# Redesigning a minibinder against RsfS

The target was ribosomal silencing factor RsfS from Amygdalobacter.

Target sequence: MTAADLAKLIQQTLSDYKAMDVDLLDLQNKSSLCDYFVIASANSEQQAQGLSNLLEEELAKQGIFARTKEGLDSRRWILLDFDTVIVHIFHKEERSFYNLDKLWQTRPSQVHAE

Starting minibinder: LPEKIQQAKNLIRNFLKQPGAAGKKRLWQSLVVMIFLILPDLSKKEIEEIVVKIIREVSKELGVSEKEEKEVIEKAKKYIKQQ

Computed backbone of the complex, before any changes:
Amino acid sequence: MTAADLAKLIQQTLSDYKAMDVDLLDLQNKSSLCDYFVIASANSEQQAQGLSNLLEEELAKQGIFARTKEGLDSRRWILLDFDTVIVHIFHKEERSFYNLDKLWQTRPSQVHAE
Amino acid sequence: LPEKIQQAKNLIRNFLKQPGAAGKKRLWQSLVVMIFLILPDLSKKEIEEIVVKIIREVSKELGVSEKEEKEVIEKAKKYIKQQ
Repeated sequence: MTAADLAKLIQQTLSDYKAMDVDLLDLQNKSSLCDYFVIASANSEQQAQGLSNLLEEELAKQGIFARTKEGLDSRRWILLDFDTVIVHIFHKEERSFYNLDKLWQTRPSQVHAE
Repeated sequence: LPEKIQQAKNLIRNFLKQPGAAGKKRLWQSLVVMIFLILPDLSKKEIEEIVVKIIREVSKELGVSEKEEKEVIEKAKKYIKQQ
């Protein structure tokens, strides 16, 4: 499975589980940290934890496991590291960078053929 | 511009509210990437200066000890350098 396929799978899975504002960010020309971020918002700490658990369970069925998980103490910013894709689940109140979504959207120079 | 600096500050505040944030490697790395994306027109040195200033402001807001603030600043410089 390519990094792009994994990122799209994660994005779809989180959307299917009713996460809000599930954004996919291509980092391949911007950072060596990973190929993609997938960023989602949750309505509550309980939903954030539930989304994290459900995503891990779904990917485990395909033999895909997180290398590390961070932020589970507060559940207001949860990180799941799938190597080429890093998932960020924010409580909606902690998604204080609303305008960042515009910076992570496709720019004119990054518009791909659809 | 000042709106983007406020966005970076809000993200750093969220990060510092995490218990044990200084020891969370992947959150650090991700935080730094996000800050560079927020402030794409600034140099690495300018980003470092802004991040250090923000950490001091947020540490005062959150009651972070001087010792912990120093450790966070050193970590921030390390991860910014690695970006």

All structures and binding effects here were computed by a model rather than measured.

Mutant 1. The variant with P19->Q and R26->Y was predicted to lose much of the starting design's affinity. In the binder's second helix, R26 had formed a salt bridge with target D81, lain against E70 and L79, and hydrogen-bonded to E70 through its backbone. Tyrosine reached target L33, D81 and R67 but gave up E70 and L79, which may have been the costly part. Binder loop residues 19 and 24 also let go of target D73. The starting design remained the current lead.

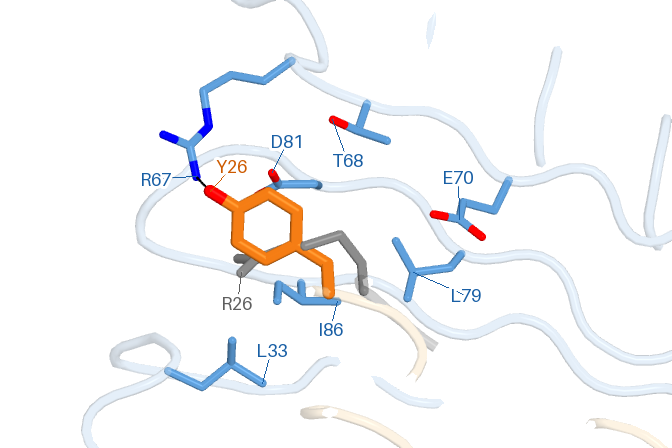
R26->Y near target R67, E70, L79 and D81, with the old side chain gray, the new one orange and target residues blue. These views use one predicted model apiece and draw its polar contacts as dashes; the discussion ignores those that don't recur across predictions.

Mutant 2. Next came Q7->E and L11->F, both in the first helix. Relative to the current lead, predicted affinity was about the same. E7 formed a salt bridge with target K102, while F11 kept leucine's contacts with target W77 and F90 and added Y98. Losses elsewhere, including the hydrogen bond from binder Q18 to target S74, may have offset these gains. Neither replacement was kept.

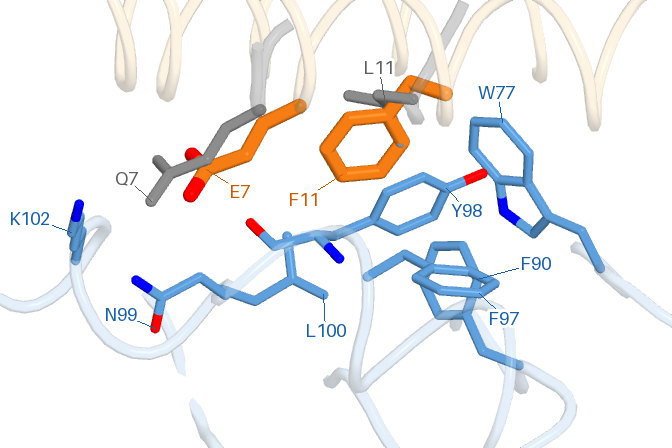
L11->F and Q7->E with target W77, F90, Y98 and K102.

Mutant 3. Here is what L11->F and F15->W did together: they lowered modelled affinity. This time F11 rested on target F97 instead of W77 and F90, and W15 only grazed target W77, where phenylalanine had sat firmly. Since L11->F had been tolerated in mutant 2, suspicion fell on the tryptophan, or on crowding between two enlarged side chains a helical turn apart.

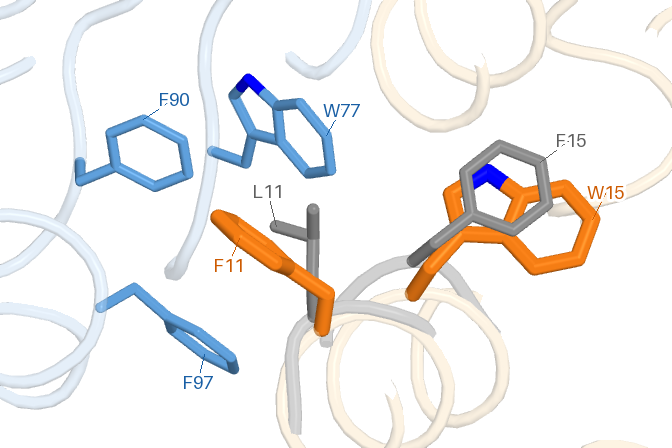
L11->F and F15->W beside target W77, F90 and F97.

Mutant 4. When introduced into the binder's first helix, F15->S and K17->Y impaired predicted binding. Serine, small and polar, hardly reached target W77, whose broad ring suits a hydrophobic partner. K17 had only brushed target E94, and Y17 found no lasting contact. Uncovering target W77 was a plausible cause, though the two replacements were not tested separately.

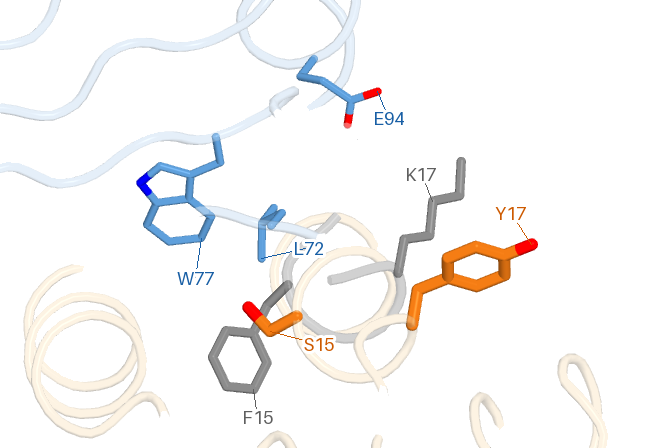
F15->S and K17->Y near target L72, W77 and E94.

Mutant 5. The pair Q29->E and I38->F, both in the second helix, roughly matched the current lead in predicted binding. E29 lay against target L33 just as glutamine had. F38 settled onto target L100 and L103, which isoleucine had largely missed, but binder M34 lost touch with target W104. One hydrophobic contact seemed to have been traded for another, and the lead stayed unchanged.

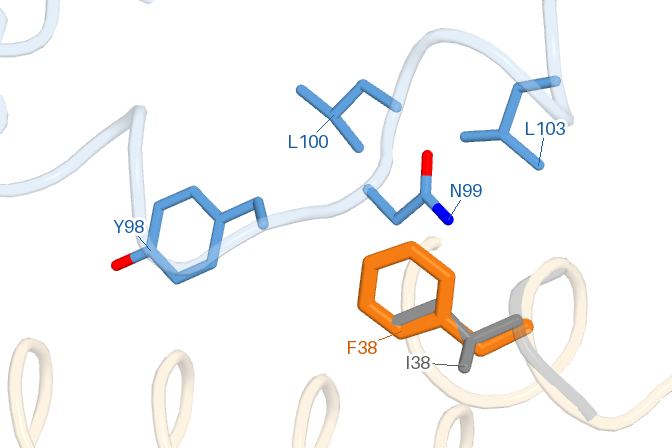
I38->F next to target L100 and L103.

Mutant 6. The variant carrying E3->L and N14->S, in the first helix, was predicted to gain a great deal of affinity. N14 had simply rested against target E94, whereas serine hydrogen-bonded to both E94 and Y98, suggesting that a small hydroxyl side chain fitted this polar spot. Binder S30 also gained contact with target F37 and a hydrogen bond to H88. L3 had no consistent target contact, so serine offered the more visible explanation, although it was not isolated. This mutant became the current lead.

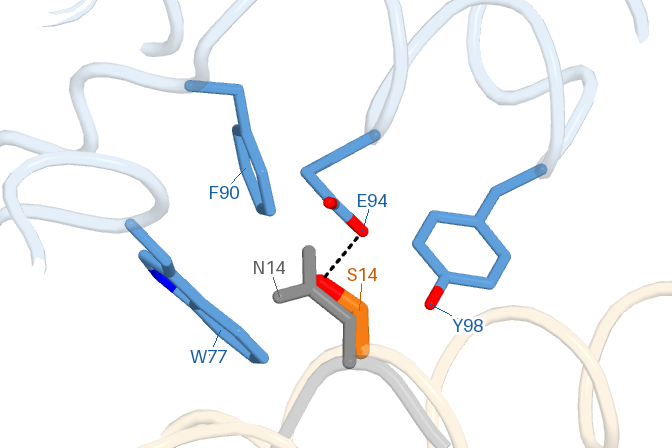
N14->S among target W77, F90, E94 and Y98.

Mutant 7. Consider K24->H, in the loop before the second helix, with L27->I inside that helix. Modelled affinity fell relative to the new lead. Histidine only skimmed target E70, where lysine had packed. I27 kept leucine's contacts with target E70, W77 and L79, while binder N10 lost target F97 and binder R26 lost target T68. Isoleucine branches close to the backbone and may have sat less comfortably in the helix, but the contacts gave no clear answer.

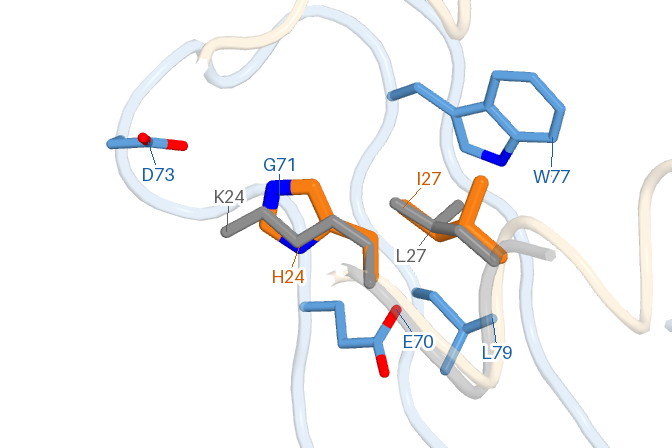
L27->I and K24->H near target E70, G71, W77 and L79.

Mutant 8. Together, the loop replacements P19->H and K24->Q left predicted affinity essentially unchanged. H19 reached target G71 and W77, hydrogen-bonding to the latter's backbone, and Q24 stayed against target E70 while bonding to the backbone of G71. Meanwhile, binder K25 lost its backbone hydrogen bond to target E70, and binder L31 came off target W77. The loop's gains may have been paid for by the neighboring helix, and neither replacement was retained.

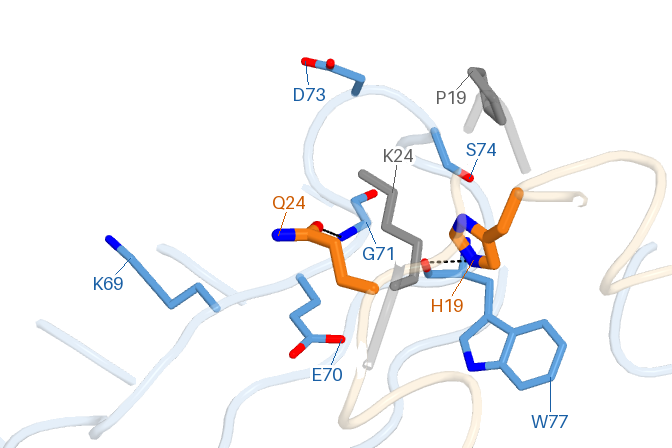
K24->Q and P19->H with target E70, G71 and W77.

Mutant 9. Introducing K25->R and L37->F into the second helix had no appreciable effect on predicted binding. Position 25 bonded to target E70 through its backbone, which arginine could do as well as lysine. F37 kept leucine's contact with target K30 and extended to target L27, while binder N10 slipped off target F97. There appeared to be room for the ring but no net reward, so the lead stood.

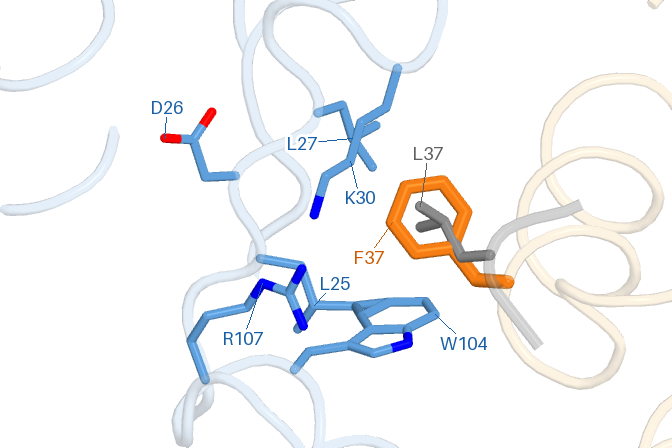
L37->F beside target L27, K30 and W104.

Mutant 10. The combination of K17->L and L27->Y underperformed the current lead in the predictions. In this lead, K17 formed a salt bridge with target E94, which leucine could not replace. Y27 still lay on target E70, W77 and L79 and added hydrogen bonds to the backbones of G71 and W77. However, binder residues 25, 26 and 27 all lost their backbone bonds to target E70. The bulky ring may have disturbed this close approach, and the missing salt bridge may also have mattered.

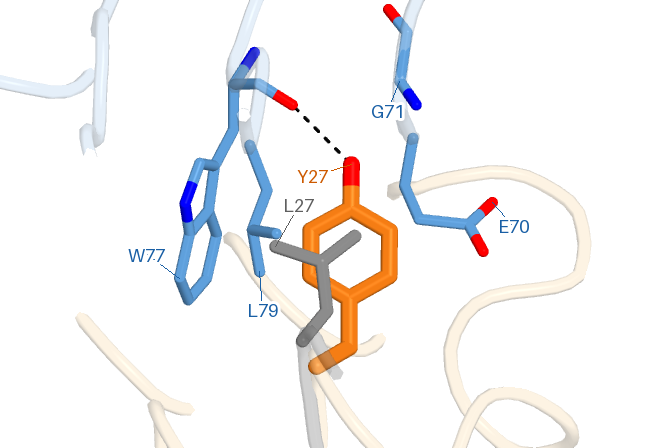
L27->Y with target E70, G71, W77 and L79.

Mutant 11. The variant with N10->I and S30->L was expected to lose affinity by a wide margin. S30, in the second helix, had sat close to target F37 and hydrogen-bonded to H88. Leucine lost both and met target L33, L79 and I86 instead, while I10 exchanged a hydrogen bond to target F97's backbone for packing on F97 and Y98. The whole binder shifted, breaking the bonds from binder S14 and K17 to target E94 and pulling binder F15 off target W77. Leucine was probably too large for the serine's niche.

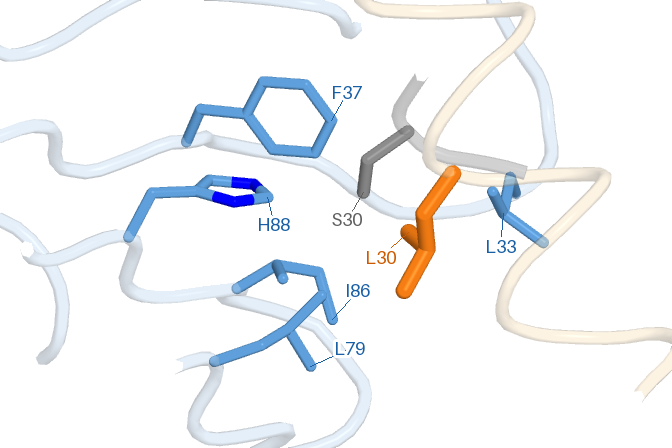
S30->L among target L33, F37, L79, I86 and H88.

Mutant 12. Then came K24->H with W28->L. Against the current lead, predicted affinity rose. H24 again made only glancing contact with target E70 and G71, and neither tryptophan nor leucine at position 28, in the second helix, held a regular target contact. The binder's terminal Q83 gained a hydrogen bond to target S31, but the contacts did little to explain the improvement. Because K24->H also appeared in mutant 7, the contrast pointed to its partners, with W28->L better suited than L27->I. Both replacements were carried forward in the new lead.

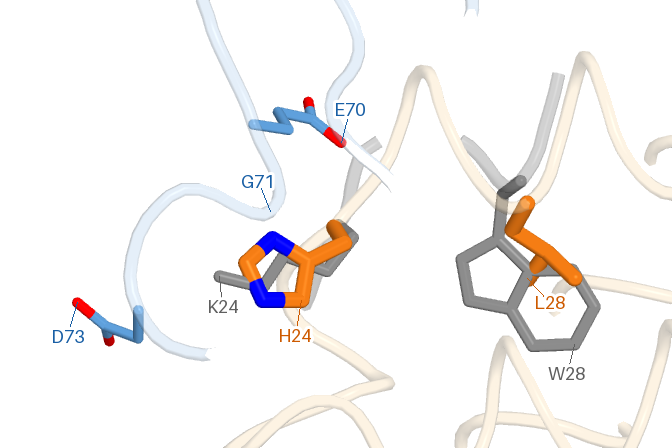
K24->H and W28->L, shown with target E70, G71 and D73.

Mutant 13. The effect of S14->D and P40->L was to lower computed affinity. Aspartate replaced serine's hydrogen bond to target E94 with a negative charge beside that same acidic residue. Binder L11, F15 and L37 also lost contact with target F97, W77 and W104, respectively. Loop position 40 stayed clear of the target, leaving charge repulsion as the likelier explanation.

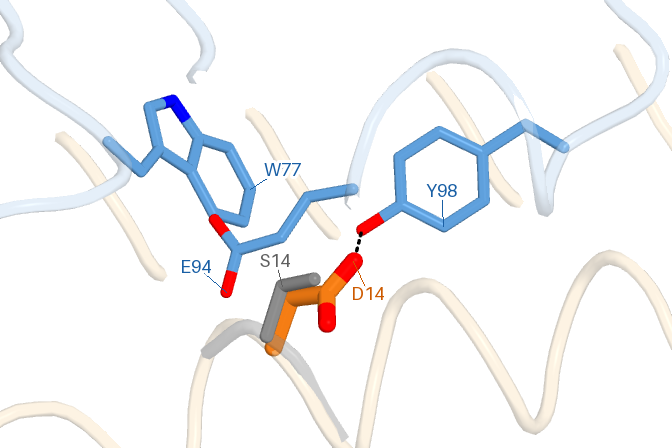
S14->D near target W77, E94 and Y98.

Mutant 14. Placed where the loop entered the second helix, H24->L and K25->P made little difference to predicted binding. L24 restored packing against target E70, while P25, like the lysine before it, scarcely met that residue. Proline is often accommodated at the start of a helix, which may explain the tolerance. Binder I38 picked up target L100, but the lead was not replaced.

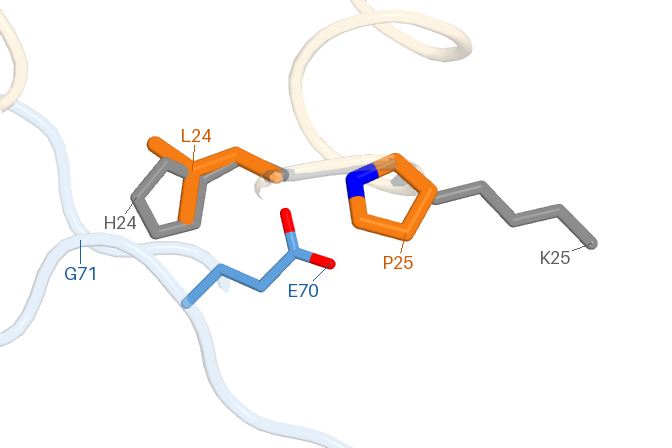
H24->L and K25->P beside target E70 and G71.

Mutant 15. The second-helix pair Q29->M and V33->R fell short of the current lead in modelled binding. M29 preserved the contact with target L33. Binder V33 had nestled among target L27, S31, L33 and F37, and arginine retained only F37. Binder Q83 also lost its hydrogen bonds to target K30 and S31. A long, charged side chain seemed a poor fit for this compact, largely hydrophobic site.

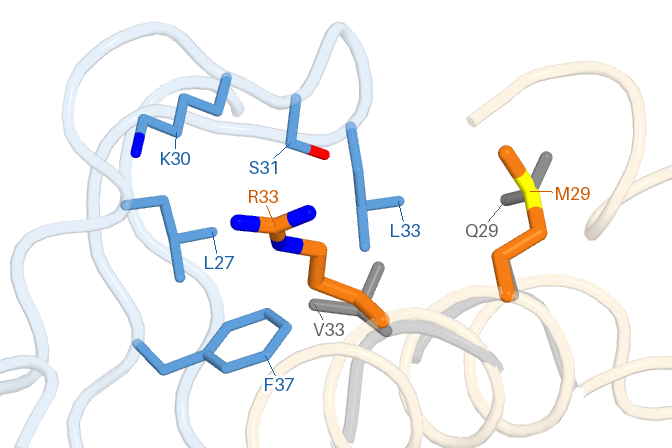
V33->R and Q29->M with target L27, S31, L33 and F37.

Mutant 16. The variant bearing V33->Y and M34->T, neighbors in the second helix, was predicted to suffer a large loss of affinity. Y33 kept most of valine's partners but missed target L33. M34 had stretched across target F37, W77, H88 and F90, and the shorter threonine abandoned these for Y98, to which it hydrogen-bonded. Binder S30 and L37 also lost target F37 and W104, respectively. Vacating the aromatic patch probably hurt, although tyrosine's bulk could have contributed.

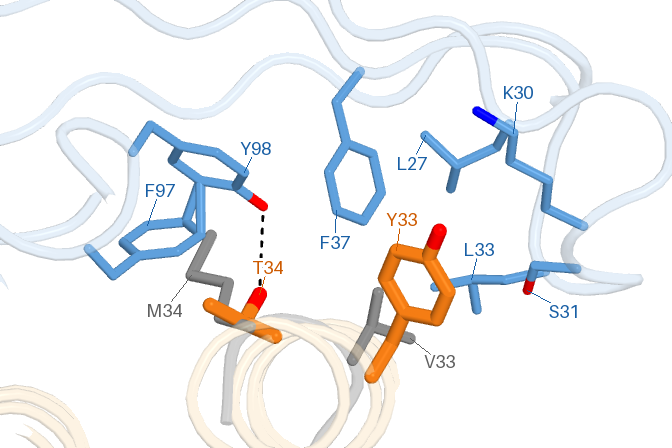
V33->Y and M34->T near target L27, S31, F37 and Y98.

Mutant 17. Consider F15->L and L27->M, one in each of the first two helices. Predicted affinity was neither clearly raised nor lowered. L15 still covered target W77, and M27 reproduced leucine's contacts with target E70, W77 and L79, including the backbone hydrogen bond. A few other contacts faded, such as binder M34 with target W77. Both positions appeared to accept another hydrophobic side chain of moderate size, but the lead stayed as it was.

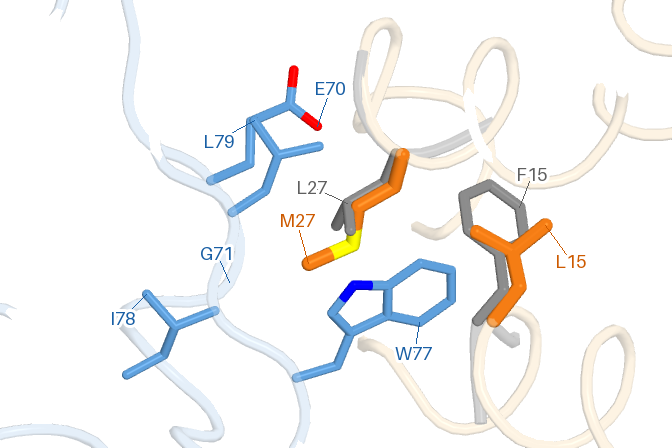
L27->M and F15->L around target E70, W77 and L79.

Mutant 18. Making S14->R and I38->L reduced predicted affinity. Arginine formed a salt bridge with target E94 and spread over W77 and F97, which looked attractive on paper. In the second helix, L38 gained target W104 as binder L37 lost it. The contacts did not readily explain the decline. Position 14 may have needed serine's small size more than an opposite charge, but the two replacements could not be disentangled.

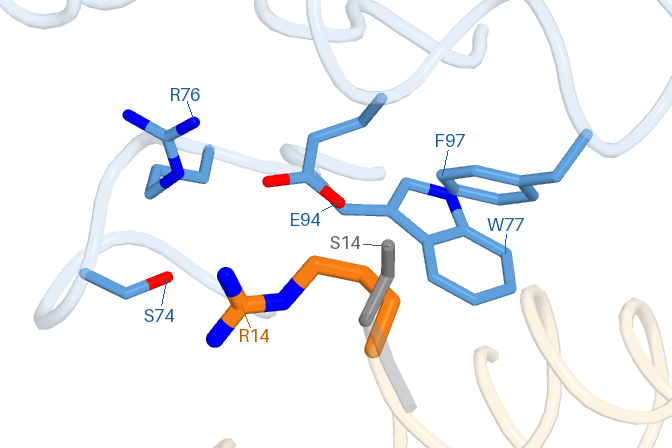
S14->R with target W77, E94 and F97.

Mutant 19. When introduced into the binder, N10->L and R26->H left modelled binding about level with the current lead. Position 10 moved from target S96 to F97. H26 lost arginine's salt bridge to target D81 but also escaped the like charge of R67. Unlike the tyrosine in mutant 1, it held on to target E70 and L79, adding a hydrogen bond to E70 and contact with T68. Those retained contacts may have mattered more than the salt bridge. Neither replacement was adopted.

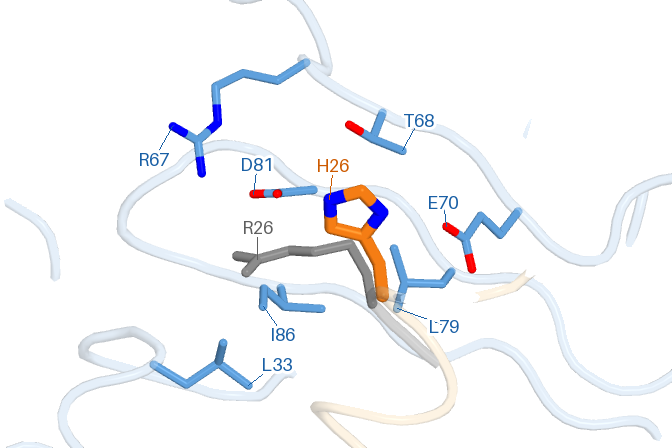
R26->H among target R67, T68, E70, L79 and D81.

The best design overall was mutant 12, carrying E3->L, N14->S, K24->H and W28->L. It was predicted to bind far better than the starting design, with a confidently modelled interface.

Final sequence: LPLKIQQAKNLIRSFLKQPGAAGHKRLLQSLVVMIFLILPDLSKKEIEEIVVKIIREVSKELGVSEKEEKEVIEKAKKYIKQQ

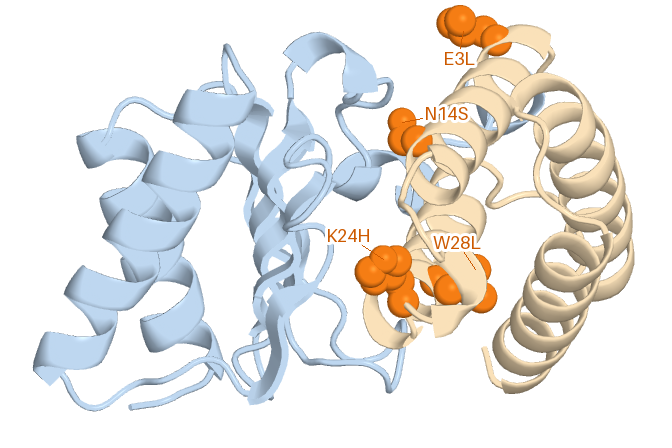
The final complex, with the target pale blue, the binder pale orange and the side chains that differ from the start as orange spheres.

For this target, the predictions favored hydrophobic cover over its W77, F90 and F37, supplied by binder L11, F15, L27, L31, V33 and M34. Moderate size seemed best: phenylalanine or leucine at position 15, leucine or methionine at 27, valine at 33 and methionine at 34. Around that core, they favored small serines at binder positions 14 and 30, hydrogen-bonding to target E94 and H88, with binder K17 also pairing with target E94. Binder positions 26 and 27 did best with their backbone bonds to target E70 intact, and either arginine or histidine served at 26.

Since every mutant carried two replacements, the warnings are inferences. The predictions argued against either charge at binder position 14, a large side chain at 30 or 33, and a short polar one at 15 or 34. Tryptophan at 15, tyrosine at 26, and isoleucine or tyrosine at 27 also appeared only in designs predicted to bind more weakly. Extra contacts at the edges brought no computed gain by themselves, so the predictions favored preserving the close fit of both helices over reaching for more of the target's surface.